User: Which surface of this K Homology domain-containing protein does the nanobody cover?

Target: MAGTIDMKLMRYINLLSKVSGVRTTKCFLYNNQIVFAVPKNLVSKAIGKGAENVRKLKSILGKRIKIVSIPSSNSREEISRFVESIVEPVEFNMLNINNGVLTISANRQSKAALIGRNRVREKELFEILKNSFNIREFKIV

Starting nanobody: EVQLVESGGGLVQAGESLRLSCAASGSTYSINAMGWYRQPPGKQREGVAAISSDDEIWYAESVKGRFAISKANAKNTVYLQMNSLRPEDTAVYYCKVRTATDTYWGQGTQVTVSS

Here is the predicted structure of the unmutated complex.
């Protein structure tokens, strides 16, 4: 399996399955949110009618919950859309991948937000990219 | 699946205010974020403000303190209150909505700020 799951993330995955009936192995932390990546056709089921499943997860876990769709391919476009969904509401200009180096271009304000206090968001995003796409180096320019 | 209707643009004098609105319809319960981009004359489209479903807000530095983004969840509508407008705020303003699966753009509304 691609990526590494720690015991805490496995508990979150199991809880999503219990609450929504949706099973995924893609779960990570970003910006004080628990992010679940699920197949596109299961997003509505994971969220629930009127977002009821997300609200229940938030209540049980005491953290913000975000549901995103799993990229349909490892194309640059799909990876870019995946990253956009994780970092929103922060915007960036462009994402490129060359020889395992992923580069995001962003204006000064967005770059600061993507790096985050004590570089925490930058480190979290790199870990997601490394585990999801075997990215070996991450740059924000 | 999601349709966007923007309104509120126009011509104003520097220092005046304008309020943009963008109403989303269709499959809206999966909306993760709503926001505003702008394209100044001869320049690339740039982000202005965004608000997530959890009410986390982002502003471009050039508008922070002057613009305020808000939403009315019952109407699936995002607003951009633009105060203390400057000629450099002149642009076509686009609504952007991101769901868990897709990104949608409005048609754009012109804002012109004369000195």
């Amino acid at each position: 399996m691609a990526g590494t799951i720690d015991m805490k993330l496995m508990r979150y995955i199991n809880l999503l399955s219990k609450v929504s009936g949706v099973r995924t192995t893609k779960c990570f932390l970003y910006n004080n949110q628990i992010v679940f990546a699920v197949p596109k056709n299961l997003v509505s089921k994971a969220i629930g009618k009127g977002a009821e499943n997300v609200r229940k997860l938030k209540s049980i876990l005491g953290k913000r919950i975000k549901i995103v769709s799993i990229p349909s391919s490892n194309s640059r476009e799909e990876i870019s859309r995946f990253v956009e969904s994780i970092v929103e509401p922060v915007e960036f200009n462009m994402l490129n991948i060359n020889n395992g180096v992923l580069t995001i271009s962003a204006n000064r304000q967005s770059k600061a937000a993507l790096i985050g206090r004590n570089r925490v968001r930058e480190k979290e995003l790199f870990e997601i990219l490394k585990n999801s796409f075997n990215i070996r180096e991450f740059k924000i320019v | 699946e999601v349709q966007l209707v923007e309104s509120g643009g126009g011509l104003v004098q520097a220092g005046e205010s304008l309020r943009l609105s963008c109403a989303a319809s269709g499959s809206t319960y999966s909306i993760n974020a709503m926001g505003w981009y702008r394209q100044p004359p001869g320049k690339q489209r740039e982000g202005v403000a965004a608000i997530s479903s959890d009410d986390e807000i982002w502003y471009a530095e050039s508008v922070k303190g002057r613009f305020a983004i808000s939403k009315a969840n019952a109407k699936n509508t995002v607003y951009l209150q633009m105060n203390s407008l400057r000629p450099e705020d002149t642009a076509v303003y686009y609504c952007k909505v991101r769901t868990a699966t897709d990104t949608y753009w409005g048609q754009g509304t012109q804002v012109t700020v004369s000195s």

Model: It spans the target's helix bearing K40 and V43, the strand around I67 and S69, the basic residues K58 and R64, and the largely acidic stretch from E84 to E91. Numbering is sequential along each chain, rather than by an antibody scheme. Every structure and outcome here is computed, with nothing measured.

User: The starting nanobody is our template, and all swaps are in the binder. What does N32R/T101N do?

Model: The predicted effect is negative. In the template, CDR1's N32 hydrogen-bonds to the backbone of target I67, and CDR3's T101 rests on target K40 and V43. The variant has no reliable pose, and either swap could be responsible.

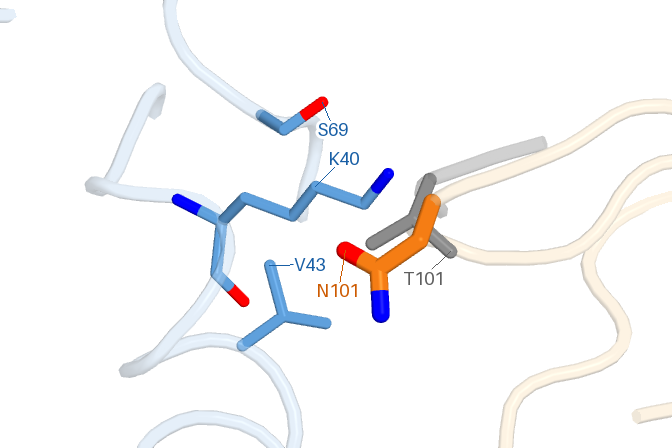
T101N laid onto the template's pose near target K40, V43 and S69, with the old side chain gray, the new orange and target residues blue. The close-ups each come from a single predicted structure, whose polar contacts are dashed; the text goes by what most predictions agree on, which may be fewer bonds.

User: And N32L alone?

Model: It underperforms in silico, with no dependable placement. Leucine is about asparagine's size, but its side chain cannot hydrogen-bond, so the link to target I67 probably matters.

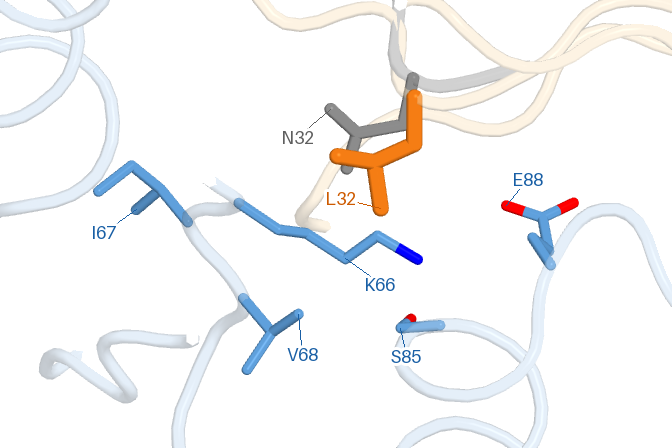
N32L beside target K66, I67 and V68.

User: What about Y29E/A50G/D54E/T101E?

Model: This set is predicted to strengthen binding and becomes the template. In CDR1, residue 29 goes from grazing target I47 to lying against target G50. In CDR2, binder G50 eases off target P89, while E54 keeps the salt bridge to K58. E101 still rests on K40 and V43. Binder R98 and A100 gain packing on target E84 and I67, respectively, though binder E56 loses its bridge to R64. No single swap can take the credit.

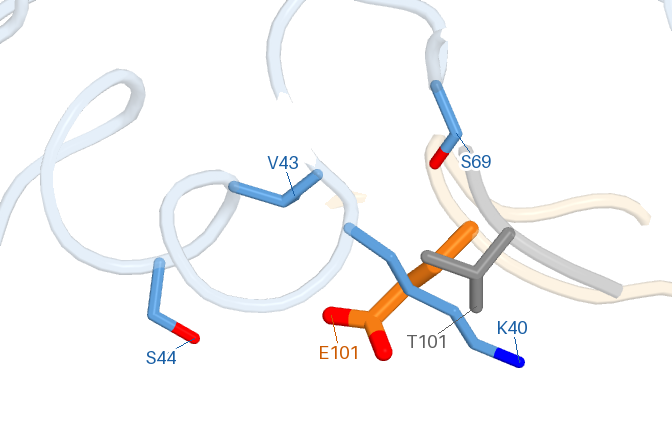
T101E with target K40, V43, S44 and S69.

User: How does A33N/K96N/A100F/D102E fare?

Model: It underperforms badly in silico, and no trustworthy pose emerges. In the template, binder A33 touches target E88, K96 pairs with E91, and D102 with K40. Binder A100 nestles against V43 and I67, its backbone bonded to S69. Losing the K96 charge or crowding that strand with phenylalanine could each hurt.

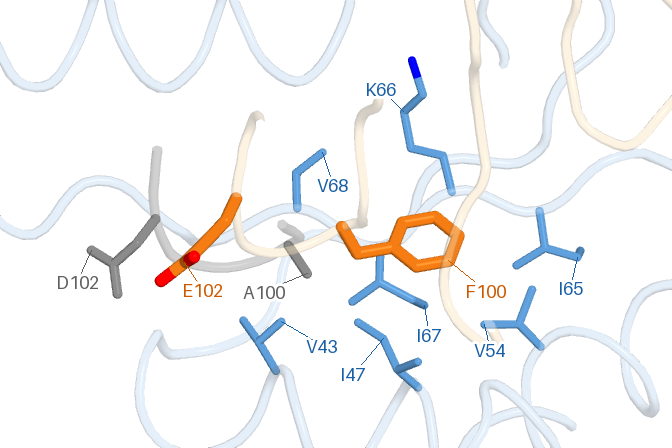
A100F/D102E near target V43, I47 and I67.

User: Next round, E29Y/G50A/E54D/E56W?

Model: Binding is predicted to weaken. The first three swaps restore starting residues, with Y29 and A50 only skimming the target. W56 lies on target R64 and P89, giving up glutamate's hydrogen bond to N31 and salt bridge to R121. The pose shifts: D54 trades its K58 bridge for hydrogen bonds, and binder A33 and W58 lose packing along target E88 to E91.

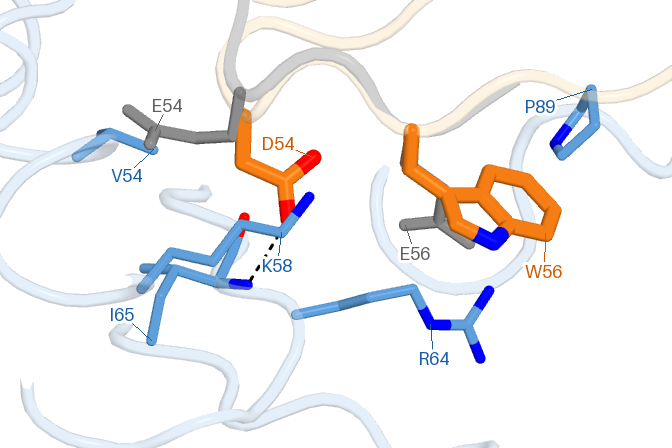
E54D/E56W near target K58, R64 and P89, with the old binder laid onto the new pose.

User: And E29S/N32E/E56W/E101T?

Model: The predicted effect is strongly negative, leaving the pose uncertain. The swaps alter the residues touching target G50 and V43, remove the acid facing R121 and replace the amide bonded to I67. That last change may matter, given N32L, but it is not isolated here.

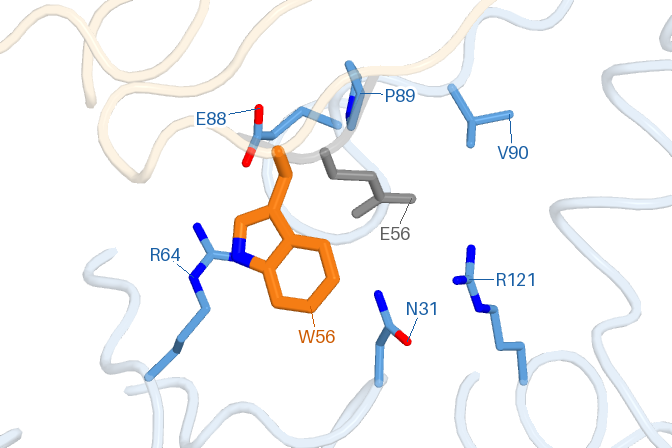
E56W among target N31, R64, P89 and R121.

User: What happens with G50A/E54D/E56I/E101T?

Model: It falls far below the template in silico. A50, D54 and T101 keep their predecessors' contacts. I56 still touches target P89 but cannot bond to N31 or R121. Binder W58 also loses a hydrogen bond to S110, and A100 its packing on I67. A plausible reading is that this basic patch favors an acid at 56.

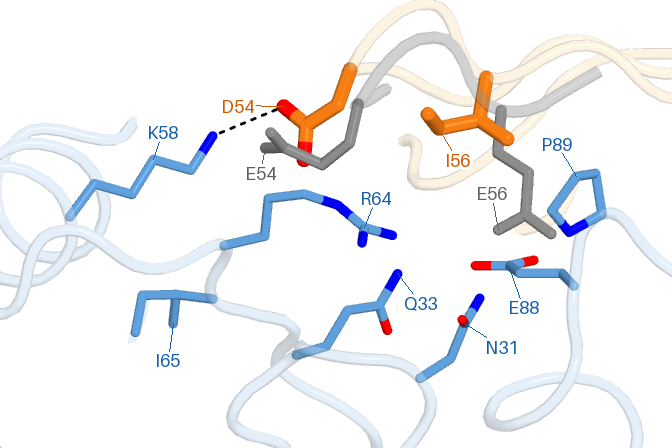
E54D/E56I near target N31, K58, R64 and P89.

User: How about E29Y/S30G/Y59D/E101D?

Model: These are predicted to weaken binding sharply. In the template, E29 meets target G50, S30 brushes V43 and I47, CDR2's Y59 skims Q109, and E101 lies on K40 and V43. With no credible pose for the variant, these mostly light contacts do not explain the drop.

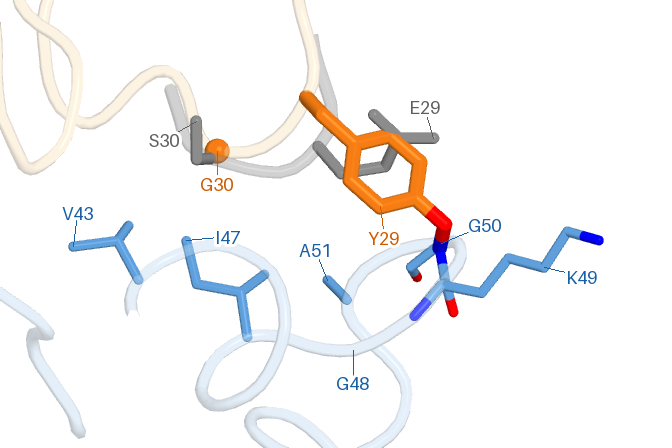
E29Y/S30G beside target V43, I47 and G50.

User: What does D102S do?

Model: The predicted effect is negative. Binder D102 forms a salt bridge with target K40, which the neutral serine hardly reaches. Binder R98 also loses packing on E84. This lone swap suggests the charge pair is useful.

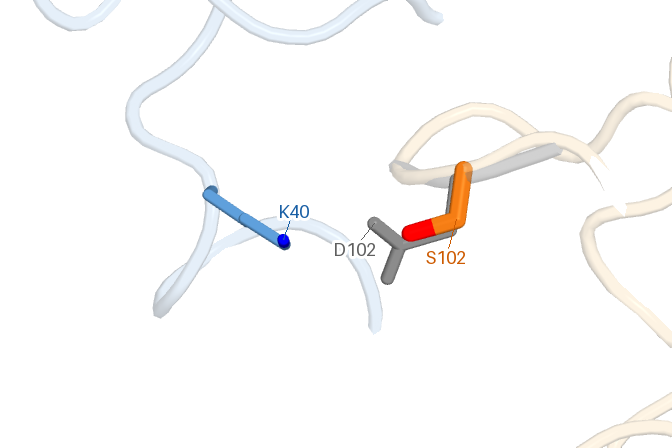
D102S next to target K40.

User: And S30V/A33K/E54S/Y59S?

Model: It underperforms by a wide margin in silico, without a settled pose. Serine at 54 cannot keep the salt bridge to target K58, and lysine adds bulk where A33 sits against E88, perhaps too much despite the opposite charges. S30 and Y59 make only glancing contacts in the template. The cause stays unresolved.

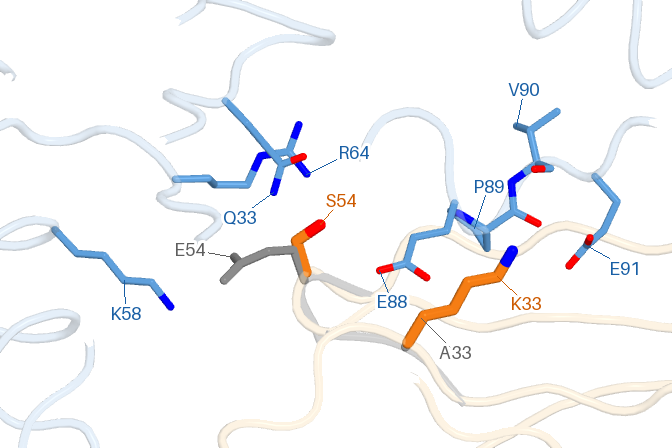
E54S/A33K laid onto the template's pose near target K58, R64 and E88.

User: What of S30D/N32T?

Model: Predicted binding weakens greatly, and the binder cannot be placed reliably. Aspartate brings charge near the target's nonpolar V43 and I47, while threonine may be too short to reach the I67 backbone as asparagine does.

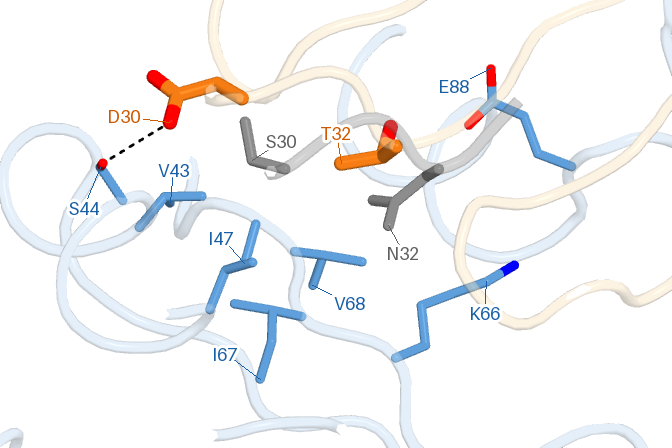
N32T/S30D near target V43, I47 and I67.

User: Now Y59H?

Model: It underperforms in silico. Binder Y59 only grazes target Q109, whereas H59 hydrogen-bonds to it through the backbone. That added bond does not explain the decline.

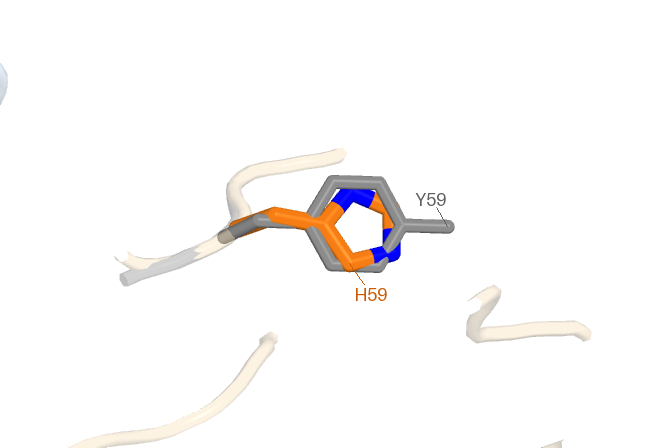
Y59H, with no target residue close enough to be drawn.

User: And S30D/N32T/A100G/E101D?

Model: The predicted effect is again heavily negative, with no clear pose. Glycine removes the methyl resting on target V43 and I67, and aspartate shortens the side chain lying on K40. Since S30D/N32T already fares poorly, this says little about those CDR3 swaps.

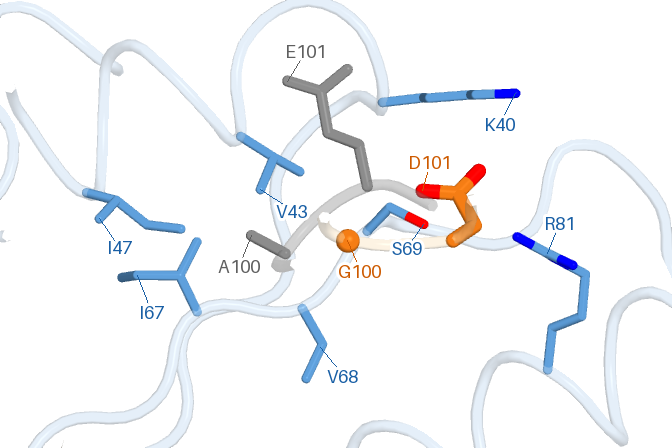
E101D/A100G near target K40, V43, I67 and S69.

User: How does G50P/I51K/R98T/E101D do?

Model: It trails far behind in silico and yields no convincing pose. Binder R98 forms salt bridges with target E84 and E88, which threonine cannot replace. Proline and lysine may also disturb CDR2, where G50 and I51 skim target P89, and D101 again changes the residue on K40. Their shares cannot be separated.

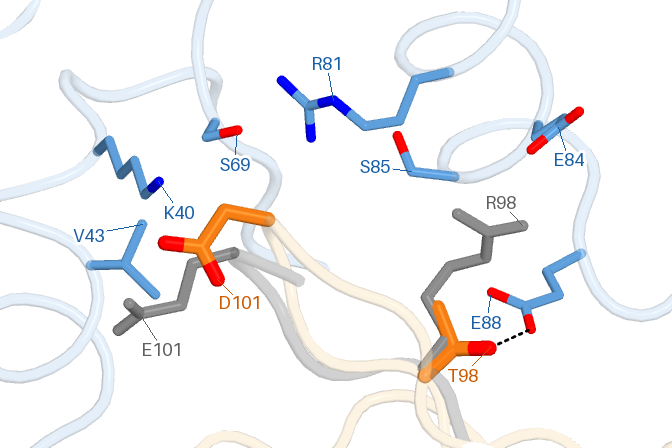
R98T/E101D near target K40, E84, S85 and E88.

User: What about A33S?

Model: The predicted effect is neutral, so the template stays. Serine keeps alanine's contact with target E88 and adds a hydrogen bond, while binder R98 loses packing on E84. Either small residue appears to fit.

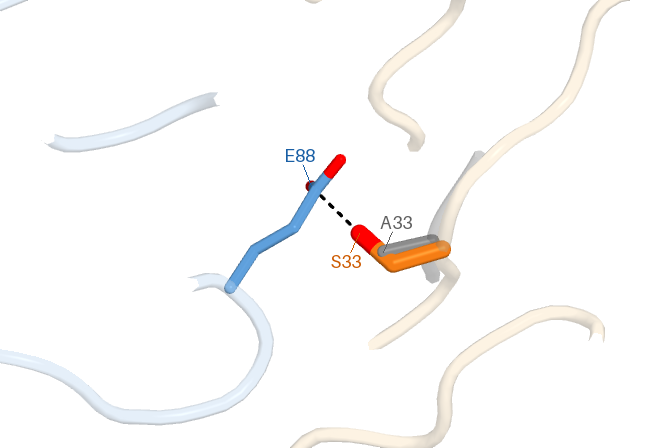
A33S beside target E88.

User: And E101R?

Model: It outperforms the template in silico and is carried forward. Like glutamate, arginine lies on target K40 and V43, but it adds a hydrogen bond to the K40 backbone. A positive residue beside a lysine may seem surprising, but E101 forms no salt bridge there, so reach and hydrogen bonding may count for more than charge.

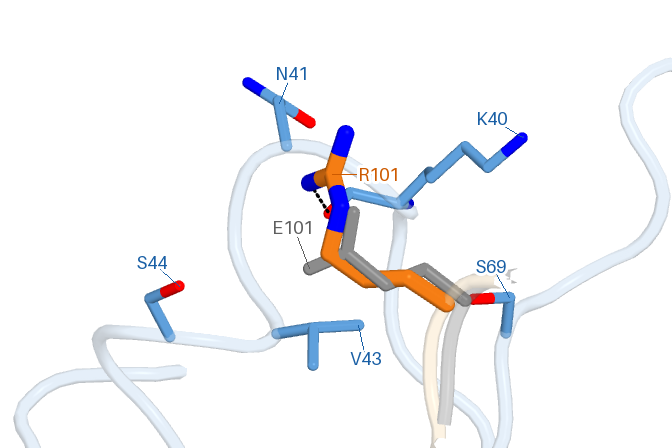
E101R with target K40, N41, V43 and S44.

User: What does A100P/D102E do?

Model: It is predicted to weaken binding severely, and the pose becomes doubtful. Proline lacks a backbone NH and could disrupt A100's pairing with target S69. Glutamate keeps the charge facing K40 but lengthens the side chain, so it too may contribute.

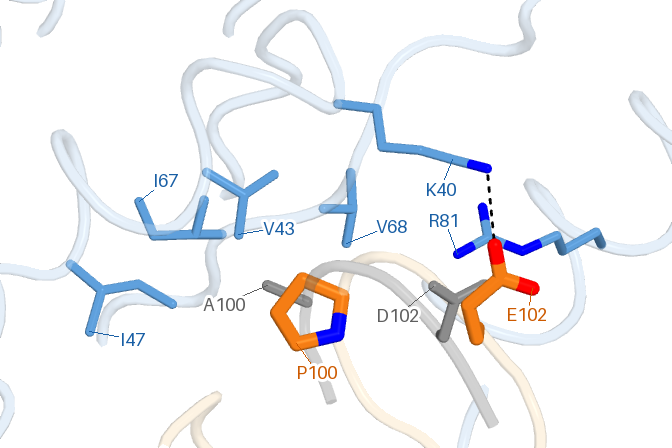
A100P/D102E near target K40, V43 and I67.

User: And E54Y/E56D?

Model: The predicted effect is positive, and both swaps are kept. Y54 gives up the salt bridge to target K58, but spreads over Q33, K58, R64 and I65 and hydrogen-bonds to the I65 backbone. D56 trades links to N31 and R121 for a salt bridge with R64, still touching P89. Broad aromatic packing beside a charge pair may suit this patch, though neither swap is tested alone.

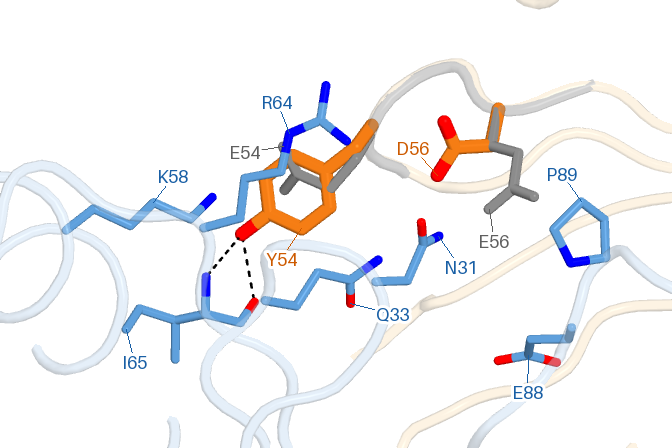
E56D/E54Y near target Q33, K58, R64 and I65.

User: Which design is best overall?

Model: That one, which far outperforms the start in silico and has a confidently modelled interface. Relative to the start, it carries Y29E/A50G/D54Y/E56D/T101R.

Final nanobody: EVQLVESGGGLVQAGESLRLSCAASGSTESINAMGWYRQPPGKQREGVAGISSYDDIWYAESVKGRFAISKANAKNTVYLQMNSLRPEDTAVYYCKVRTARDTYWGQGTQVTVSS

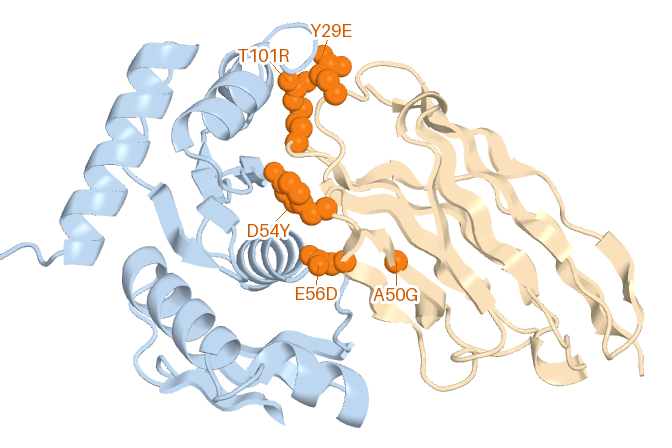
The whole final complex, with the target pale blue, the binder pale orange and side chains that differ from the start as orange spheres.

User: So what does this target want from a binder?

Model: The predictions favor matching each patch's chemistry. Along the target's strand, they favor binder N32 bonded to the I67 backbone and a small A100 paired with S69. By target K40, single swaps support aspartate at 102 and arginine at 101, which in the final model hydrogen-bonds to S44.

The acidic stretch is met by binder R98 at E84 and E88, K96 and framework Y37 at E91, and alanine or serine at 33. Binder W58 covers P89 to E91, although W58 and Y37 are never varied. Near target K58 and R64, the favored pairing is tyrosine at 54 with an acid at 56.

The predictions argue against N32L, D102S and Y59H individually. Hydrophobic residues at 56, replacements of A100 and loss of the charge at 96 or 98 also look unfavorable, though that evidence comes only from combined swaps.